The target was an ArsC/Spx/MgsR family protein from Vitreoscilla.

Target sequence: MKYRYYHNEACSKSRAALALLTAAGVSVECVRYLEQVPTAAEIVGLAQRLAVPVHELVRSNEAEYAEFAHIDVGDDAAWAAAIQAQPRLLQRPILLNDVSAVICRPPELALTWLAQQGHERA

Starting nanobody (numbered sequentially, like the target): EVQLVESGGGLVQPGGSLRLSCVGSGRGFSRYVVGWYRQAPGQEPEFLARISAAGLTGYADSVKGRFTISRDLAKSTVYLQMDYLKPEDTAVYYCNAFNGLTGAAAWGQGTQVTVSS

All structures and effects on binding described here came from computational prediction, and none was measured experimentally.

The first mutant carried I51W and G100F. In the starting binder, Ile51 of CDR2 only grazed target Val99, while Gly100 of CDR3 made a backbone-to-backbone hydrogen bond with target Ile103. The pair was predicted to be strongly deleterious, and the starting design remained the parent sequence. The mutant could not be placed reliably on the target. A phenyl ring may not fit where two backbones approach so closely, although the bulky tryptophan could also have been responsible.

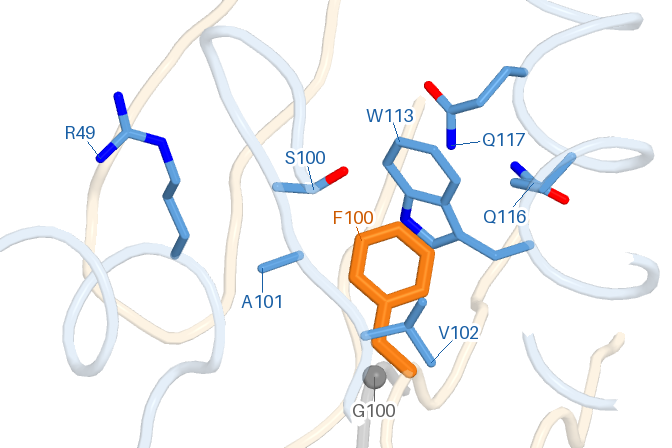
G100F is shown near target Ala101, Val102 and Trp113, with the old side chain in gray, the new one in orange and target residues in blue. The close-ups each come from a single predicted structure, whose polar contacts are dashed; the description keeps to bonds found in a majority of the models.

L101P and G103A altered two CDR3 residues at the margin of the interface: Leu101 brushed target Leu50, Val52 and Ile103, and Gly103 brushed target Leu109 and Thr112. The calculation disfavored this mutant, and it was dropped. No dependable binding mode emerged. Both substitutions restrict backbone geometry, which might have disturbed the neighboring Gly100.

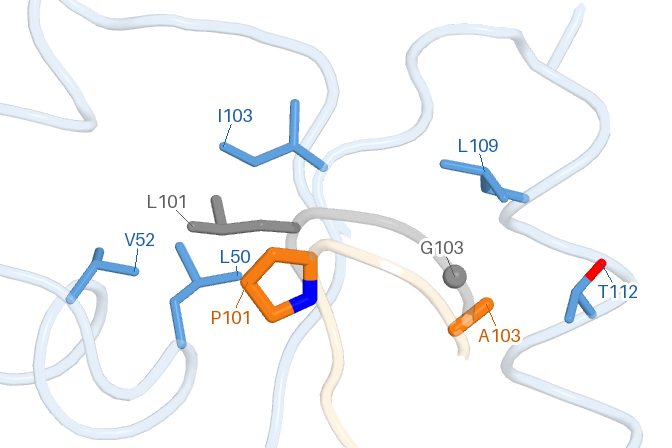
L101P and G103A are shown with target Leu50, Val52, Ile103, Leu109 and Thr112.

Next, V33P replaced a CDR1 valine resting on target Ser100, and L56R replaced a CDR2 leucine resting on target Val99. Together they were predicted to be neutral, so the parent sequence was kept. Pro33 preserved the contact with target Ser100. Arg56 hydrogen-bonded to the backbone of target Asp98 but lay near the positive charge of target Arg49, and binder Arg50 gained a bond to the backbone of target Gln116. The added bonds may have offset the repulsion.

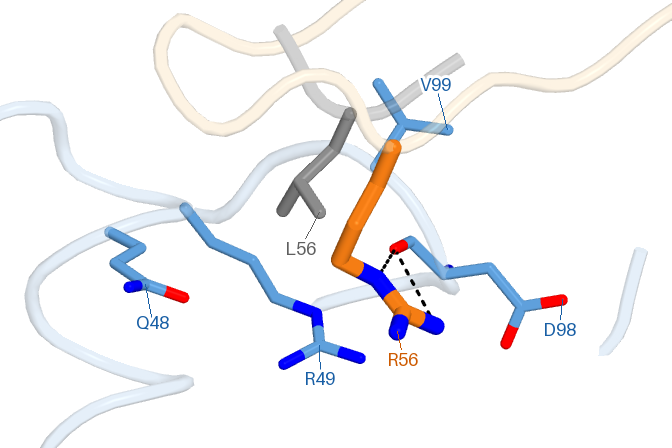
L56R is shown with target Gln48, Arg49, Asp98 and Val99.

In the mutant with R31D and A54Q, the original CDR1 Arg31 had leaned on target Ala51, and CDR2 Ala54 on target Gln48. The combination was predicted to be damaging and was discarded. Gln54 still met target Gln48, but Asp31 only skimmed target Leu50 and Ala51, and binder Leu56 lost its packing with target Val99. Aspartate lacks the long aliphatic stem of arginine, so reduced nonpolar contact was a plausible cause.

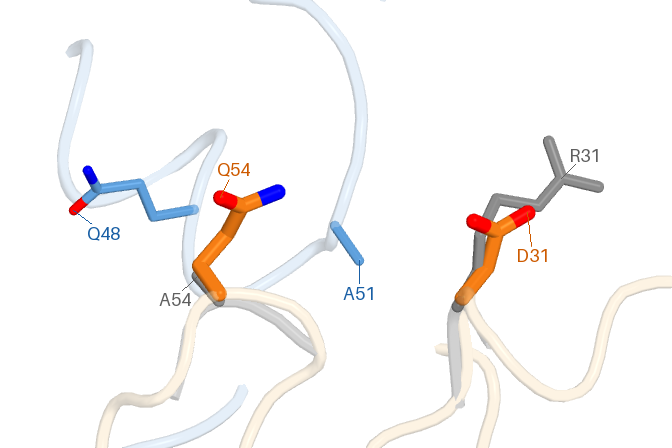
R31D and A54Q are shown with target Gln48 and Ala51.

G58H, F98Y and G100T were introduced together. Binder Gly58 had marginal contact with target Val99, Gly100 paired with the backbone of target Ile103, and CDR3 Phe98 nestled against target Val102, Thr112, Trp113 and Gln116. The calculation strongly disfavored the set, which was not retained. The complex was too uncertain to interpret. A hydroxyl in the partly hydrophobic site around Phe98, or a branched side chain at binder position 100, could each have been costly.

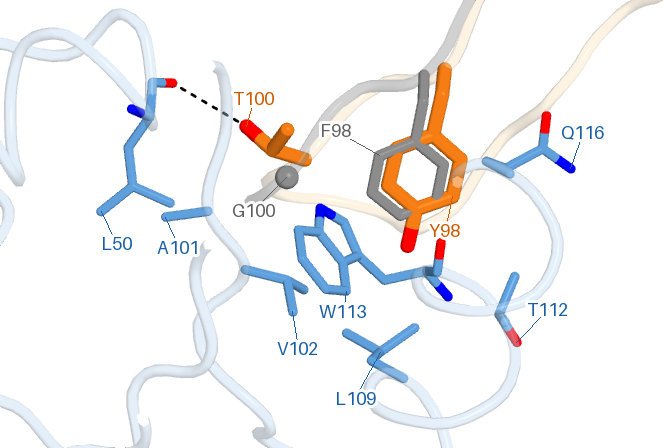
F98Y and G100T are shown with target residues including Ala101, Val102, Thr112, Trp113 and Gln116.

Another mutant combined T57R, F98L and L101H. Binder Thr57 lay just within reach of target Val99, Phe98 occupied the site beside target Trp113, and Leu101 lightly touched target Leu50, Val52 and Ile103. A large deleterious effect was predicted, leaving the parent sequence in place. The model found no convincing arrangement of the two chains. Leucine may have covered the Phe98 site less well than a flat ring, but its effect could not be separated from the others.

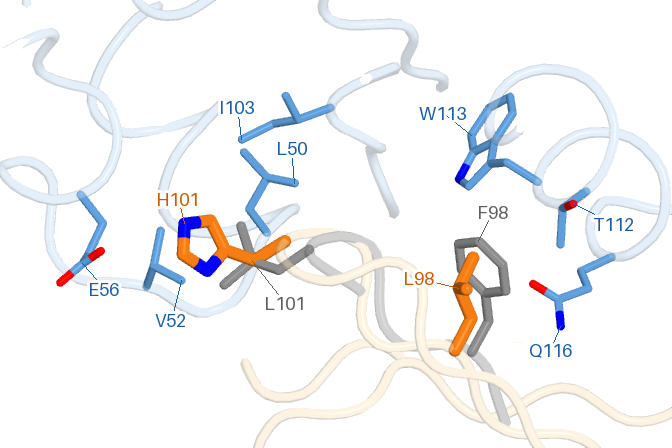
F98L and L101H are shown with target residues including Leu50, Val52, Ile103 and Trp113.

R31L and S52D changed binder Arg31, which lay against target Ala51, and CDR2 Ser52, which was at the fringe of target Gln48 and Val99. This pair was predicted to be highly damaging and was set aside. With no trustworthy complex, the contacts offered no explanation, though a carboxylate partly buried beside a valine would generally be unfavorable.

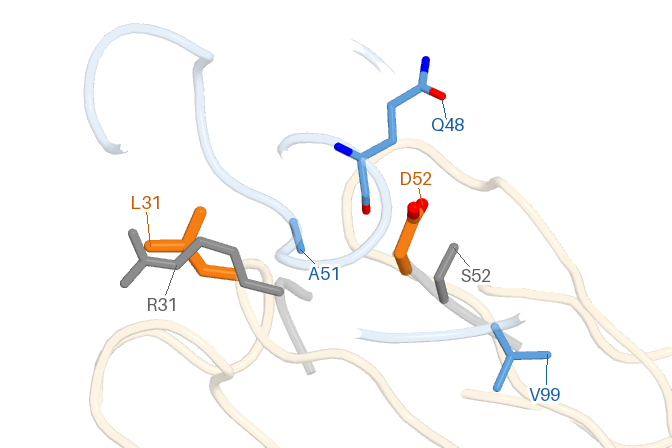
S52D and R31L are shown with target Gln48, Ala51 and Val99.

S52N and L56F both fell in CDR2, where Ser52 had only slight contact with target Gln48 and Val99, and Leu56 lay against target Val99. The calculation strongly favored this mutant, and it became the parent sequence. Asn52 packed against target Val99 and hydrogen-bonded to its backbone, while Phe56 spanned target Gln48 and Val99. In the binder framework, Phe47 gained contact with target Gly118 and a backbone bond to target His119, and Ala60 reached target Glu120. A neutral amide and a broad ring probably suited this mix of exposed backbone and nonpolar surface, although their individual shares were unresolved.

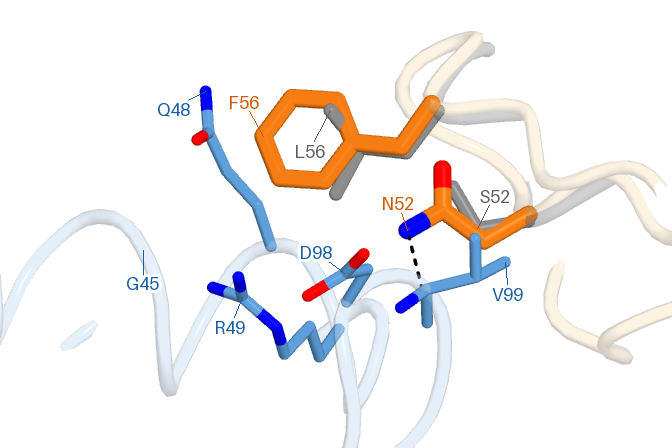
L56F and S52N are shown with target Gly45, Gln48, Arg49, Asp98 and Val99.

R31L was then paired with R50G. Binder Arg31 contacted target Ala51, and CDR2 Arg50 lay along target Val99 and Gln117, hydrogen-bonding to the side chain and backbone of the latter. The substitutions were predicted to be severely deleterious and were not kept. Leu31 hardly reached target Ala51, and Gly50 retained only a trace of contact with target Val99. Binder Phe47 lost its interactions with target Gly118, His119 and Glu120, while new contacts arose between Phe47 and target Met1 and between binder Tyr37 and target Gln116. Removing Arg50 likely left a gap and loosened this side of the interface.

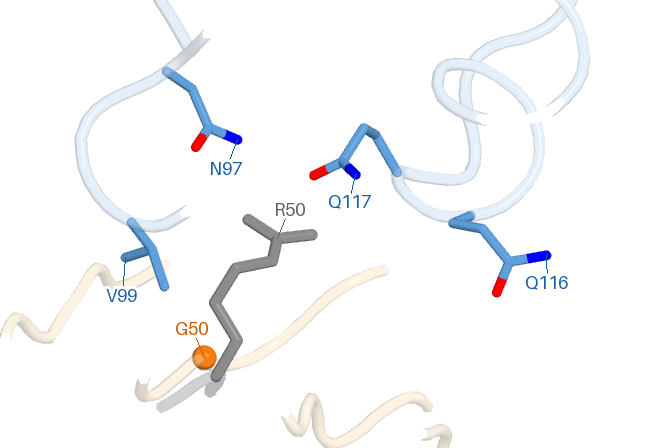
R50G is shown with target Asn97, Val99, Gln116 and Gln117.

The following mutant contained F56L, G100S and T102R. Binder Phe56 covered target Gln48 and Val99, Gly100 bonded to the backbone of target Ile103, and Thr102 grazed target Leu109. The trio was heavily disfavored by the calculation, so the parent sequence stood. No reliable pose was obtained. Shrinking the CDR2 ring while crowding the CDR3 backbone contact could have weakened separate anchors at once.

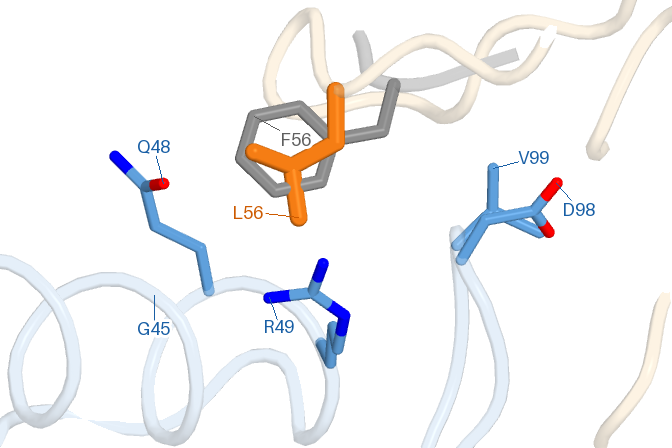
F56L is shown with target Gly45, Gln48, Arg49, Asp98 and Val99.

A53G, A54Y and T57I were all CDR2 substitutions. Ala54 sat against target Gln48, whereas Ala53 and Thr57 only skirted target Ala51 and Val99, respectively. The set was predicted to be advantageous and was adopted as the parent sequence. Tyr54 both packed against and hydrogen-bonded to target Gln48, while Gly53 and Ile57 remained peripheral. Binder Asn52 added bonds to the backbones of target Gln48 and Arg49, and binder Arg50 formed a salt bridge with target Glu120. The binder gave up the packing of Arg31 on target Ala51, the Phe47 bond to target His119 and the Ala60 contact with target Glu120. Closer seating of CDR2 around target Gln48 seemed to outweigh these losses.

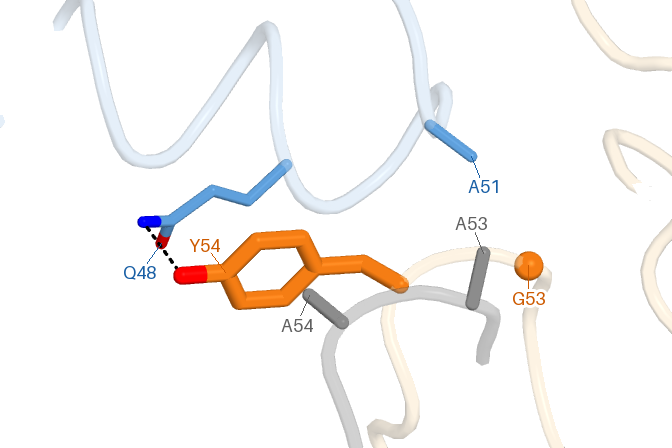
A54Y and A53G are shown with target Gln48 and Ala51.

R31I, F56I and F98W touched all three CDRs. Arg31 now hovered at the edge of target Leu50 through Pro53, Phe56 lay across target Gln48, Arg49 and Val99, and Phe98 filled its site beside target Val102 and Trp113. The prediction was strongly deleterious, and none of the three was carried forward. The binding mode became uncertain. Isoleucine may have been too compact to replace Phe56, or tryptophan too large to replace Phe98.

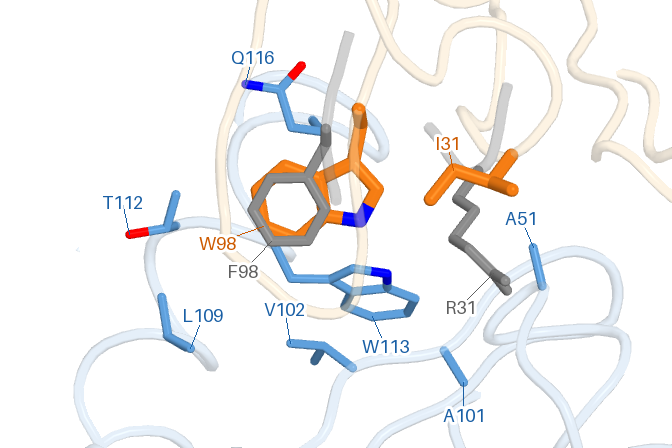
F98W and R31I are shown with target residues including Ala51, Val102, Thr112, Trp113 and Gln116.

Y54M, F56Y and G100Y replaced the binder tyrosine bonded to target Gln48, the phenylalanine over target Gln48, Arg49 and Val99, and the glycine paired with target Ile103. This mutant was predicted to be very damaging and was abandoned. It yielded no credible complex. Methionine could not reproduce the tyrosine's hydroxyl bond, and a ring at binder position 100 may again have obstructed the backbone approach.

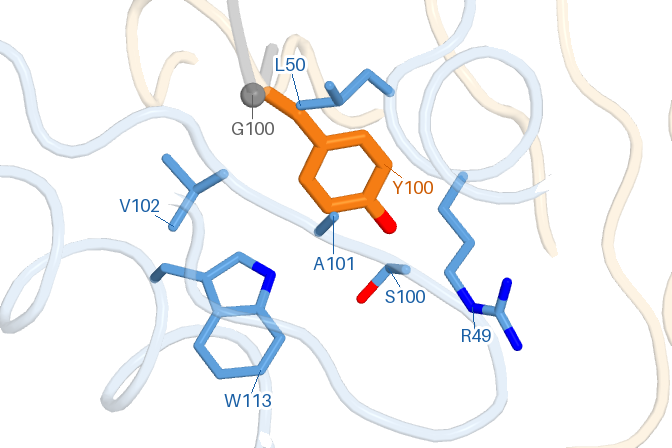
G100Y is shown with target residues including Leu50, Ser100, Ala101 and Val102.

V33T and N99D were nearly shape-preserving substitutions. Binder Val33 rested on target Ser100, and CDR3 Asn99 had no consistent contact with the target. They were predicted to be beneficial, and the mutant became the parent sequence. Thr33 kept the same contact, and Asp99 likewise made no steady one. Elsewhere, binder Arg31 settled against target Ala51 and Val52, and binder Leu101 against target Val52, while binder Phe47 and Arg50 lost their interactions with target Glu120. The substituted residues' own contacts did not explain the gain, which may have come from a small shift in the loops.

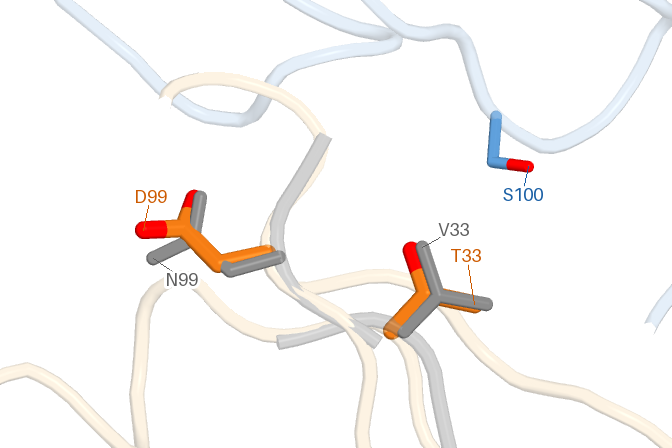
V33T and N99D are shown with target Ser100.

Y54S and G100S placed serines where binder Tyr54 had engaged target Gln48 and Gly100 had bonded to target Ile103. The calculation disfavored them by a wide margin, and the parent sequence was unchanged. Ser54 still touched target Gln48 and bonded to its backbone. Ser100 contacted target Leu50 and bonded to the backbone of target Ala101, but the bond to target Ile103 disappeared, as did the packing of binder Arg31 on target Val52. This suggested that even a small side chain could displace CDR3, although losing the tyrosine ring may also have mattered.

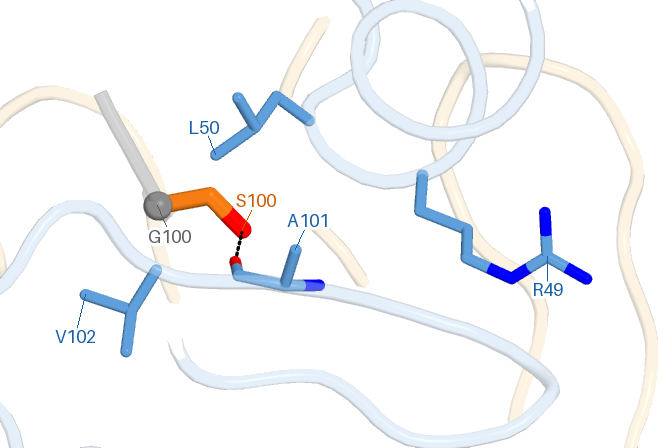
G100S is shown with target Arg49, Leu50, Ala101 and Val102.

F56L, I57T and L101R came next. Binder Phe56 lay over target Gln48, Arg49 and Val99, Ile57 brushed target Val99, and Leu101 packed against target Val52 and Glu56. Predicted to be deleterious, the mutant was not pursued. Leu56 no longer covered target Gln48, and Thr57 stayed marginal. Arg101 formed a salt bridge with target Glu56, but both it and binder Arg31 ceased to pack against target Val52. An exposed ion pair apparently did not repay the lost packing.

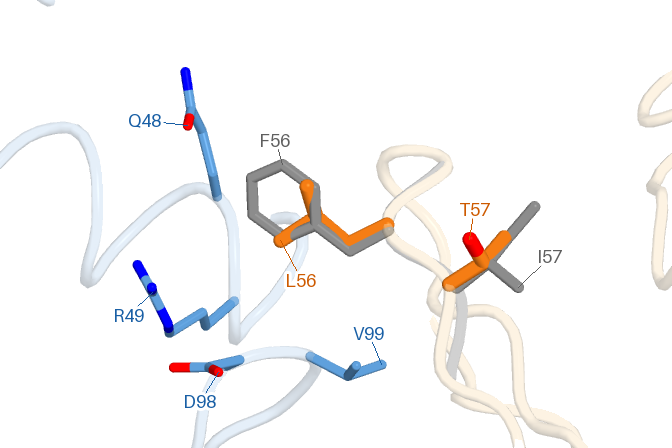
F56L and I57T are shown with target Gln48, Arg49, Asp98 and Val99.

In the mutant bearing R50Y, G100Y and G103S, binder Arg50 had lain along target Val99 and Gln117 and bonded to the backbone of target Gln116. Gly100 had paired with target Ile103, and Gly103 had skimmed target Leu109. These substitutions were predicted to be severely damaging and were left out. The model could not settle on a complex. Tyrosine may have lacked the flexible reach of Arg50, and another bulky replacement of Gly100 was also suspect.

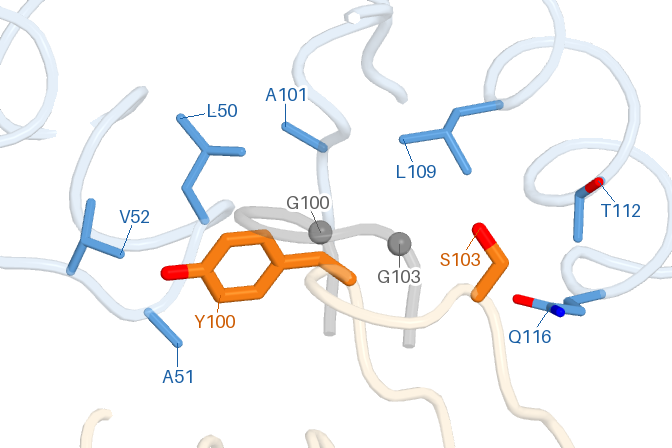
G100Y and G103S are shown with target residues including Leu50, Ala101, Leu109 and Thr112.

G58N and T102I changed binder residues with only glancing contacts, Gly58 to target Val99 and Thr102 to target Leu109. The calculation disfavored the pair, and the parent sequence was retained. Asn58 packed against target Val99, and Ile102 stayed peripheral. These contacts did not account for the decline.

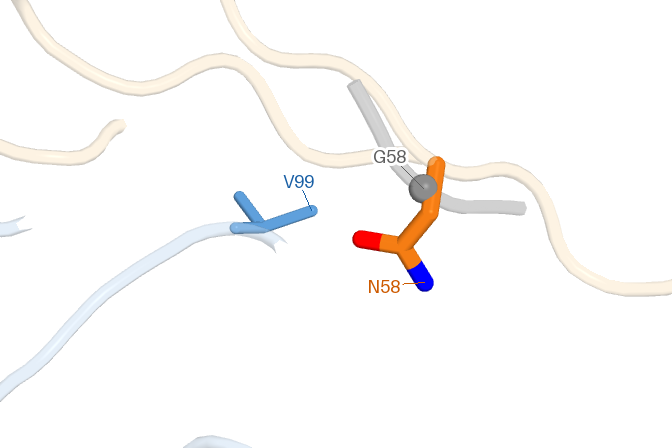
G58N is shown with target Val99.

The best design carried V33T, S52N, A53G, A54Y, L56F, T57I and N99D. It was strongly favored over the starting nanobody by the calculation, and its interface was modelled with confidence.

Final sequence: EVQLVESGGGLVQPGGSLRLSCVGSGRGFSRYTVGWYRQAPGQEPEFLARINGYGFIGYADSVKGRFTISRDLAKSTVYLQMDYLKPEDTAVYYCNAFDGLTGAAAWGQGTQVTVSS

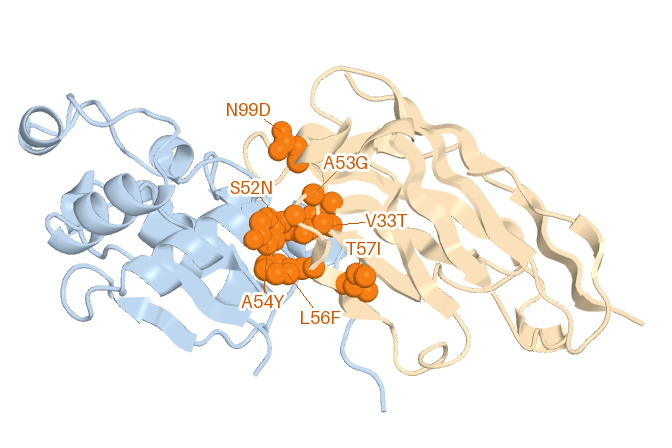
The final complex is shown with the target in pale blue, the binder in pale orange and the side chains that differ from the start as orange spheres.

Overall, the predictions favored a binder that gripped target Gln48, Arg49 and Val99 through CDR2. This called for a neutral amide at position 52 to bond with the target backbone, a tyrosine at 54 against target Gln48, and a phenylalanine at 56 across the patch. Binder Arg50 supplied a long side chain along target Val99 and Gln117 and, like framework Tyr37, bonded to the backbone of target Gln116. In CDR3, the favored arrangement kept Phe98 against target Val102, Thr112, Trp113 and Gln116, and Gly100 backbone-paired with target Ile103. At the edges, binder Arg31 and Leu101 provided packing on target Val52, and the small Thr33 met target Ser100.

The predictions argued against any side chain tried at binder position 100, replacement of Phe98, Arg50 or Arg31, an acid at 52, and trading aromatic or nonpolar coverage for smaller or charged groups. Salt bridges appeared to be secondary, since the one to target Glu120 was lost in a favored mutant and the one to target Glu56 arose in a disfavored one. Because every mutant carried more than one substitution, these preferences for individual positions remained inferences.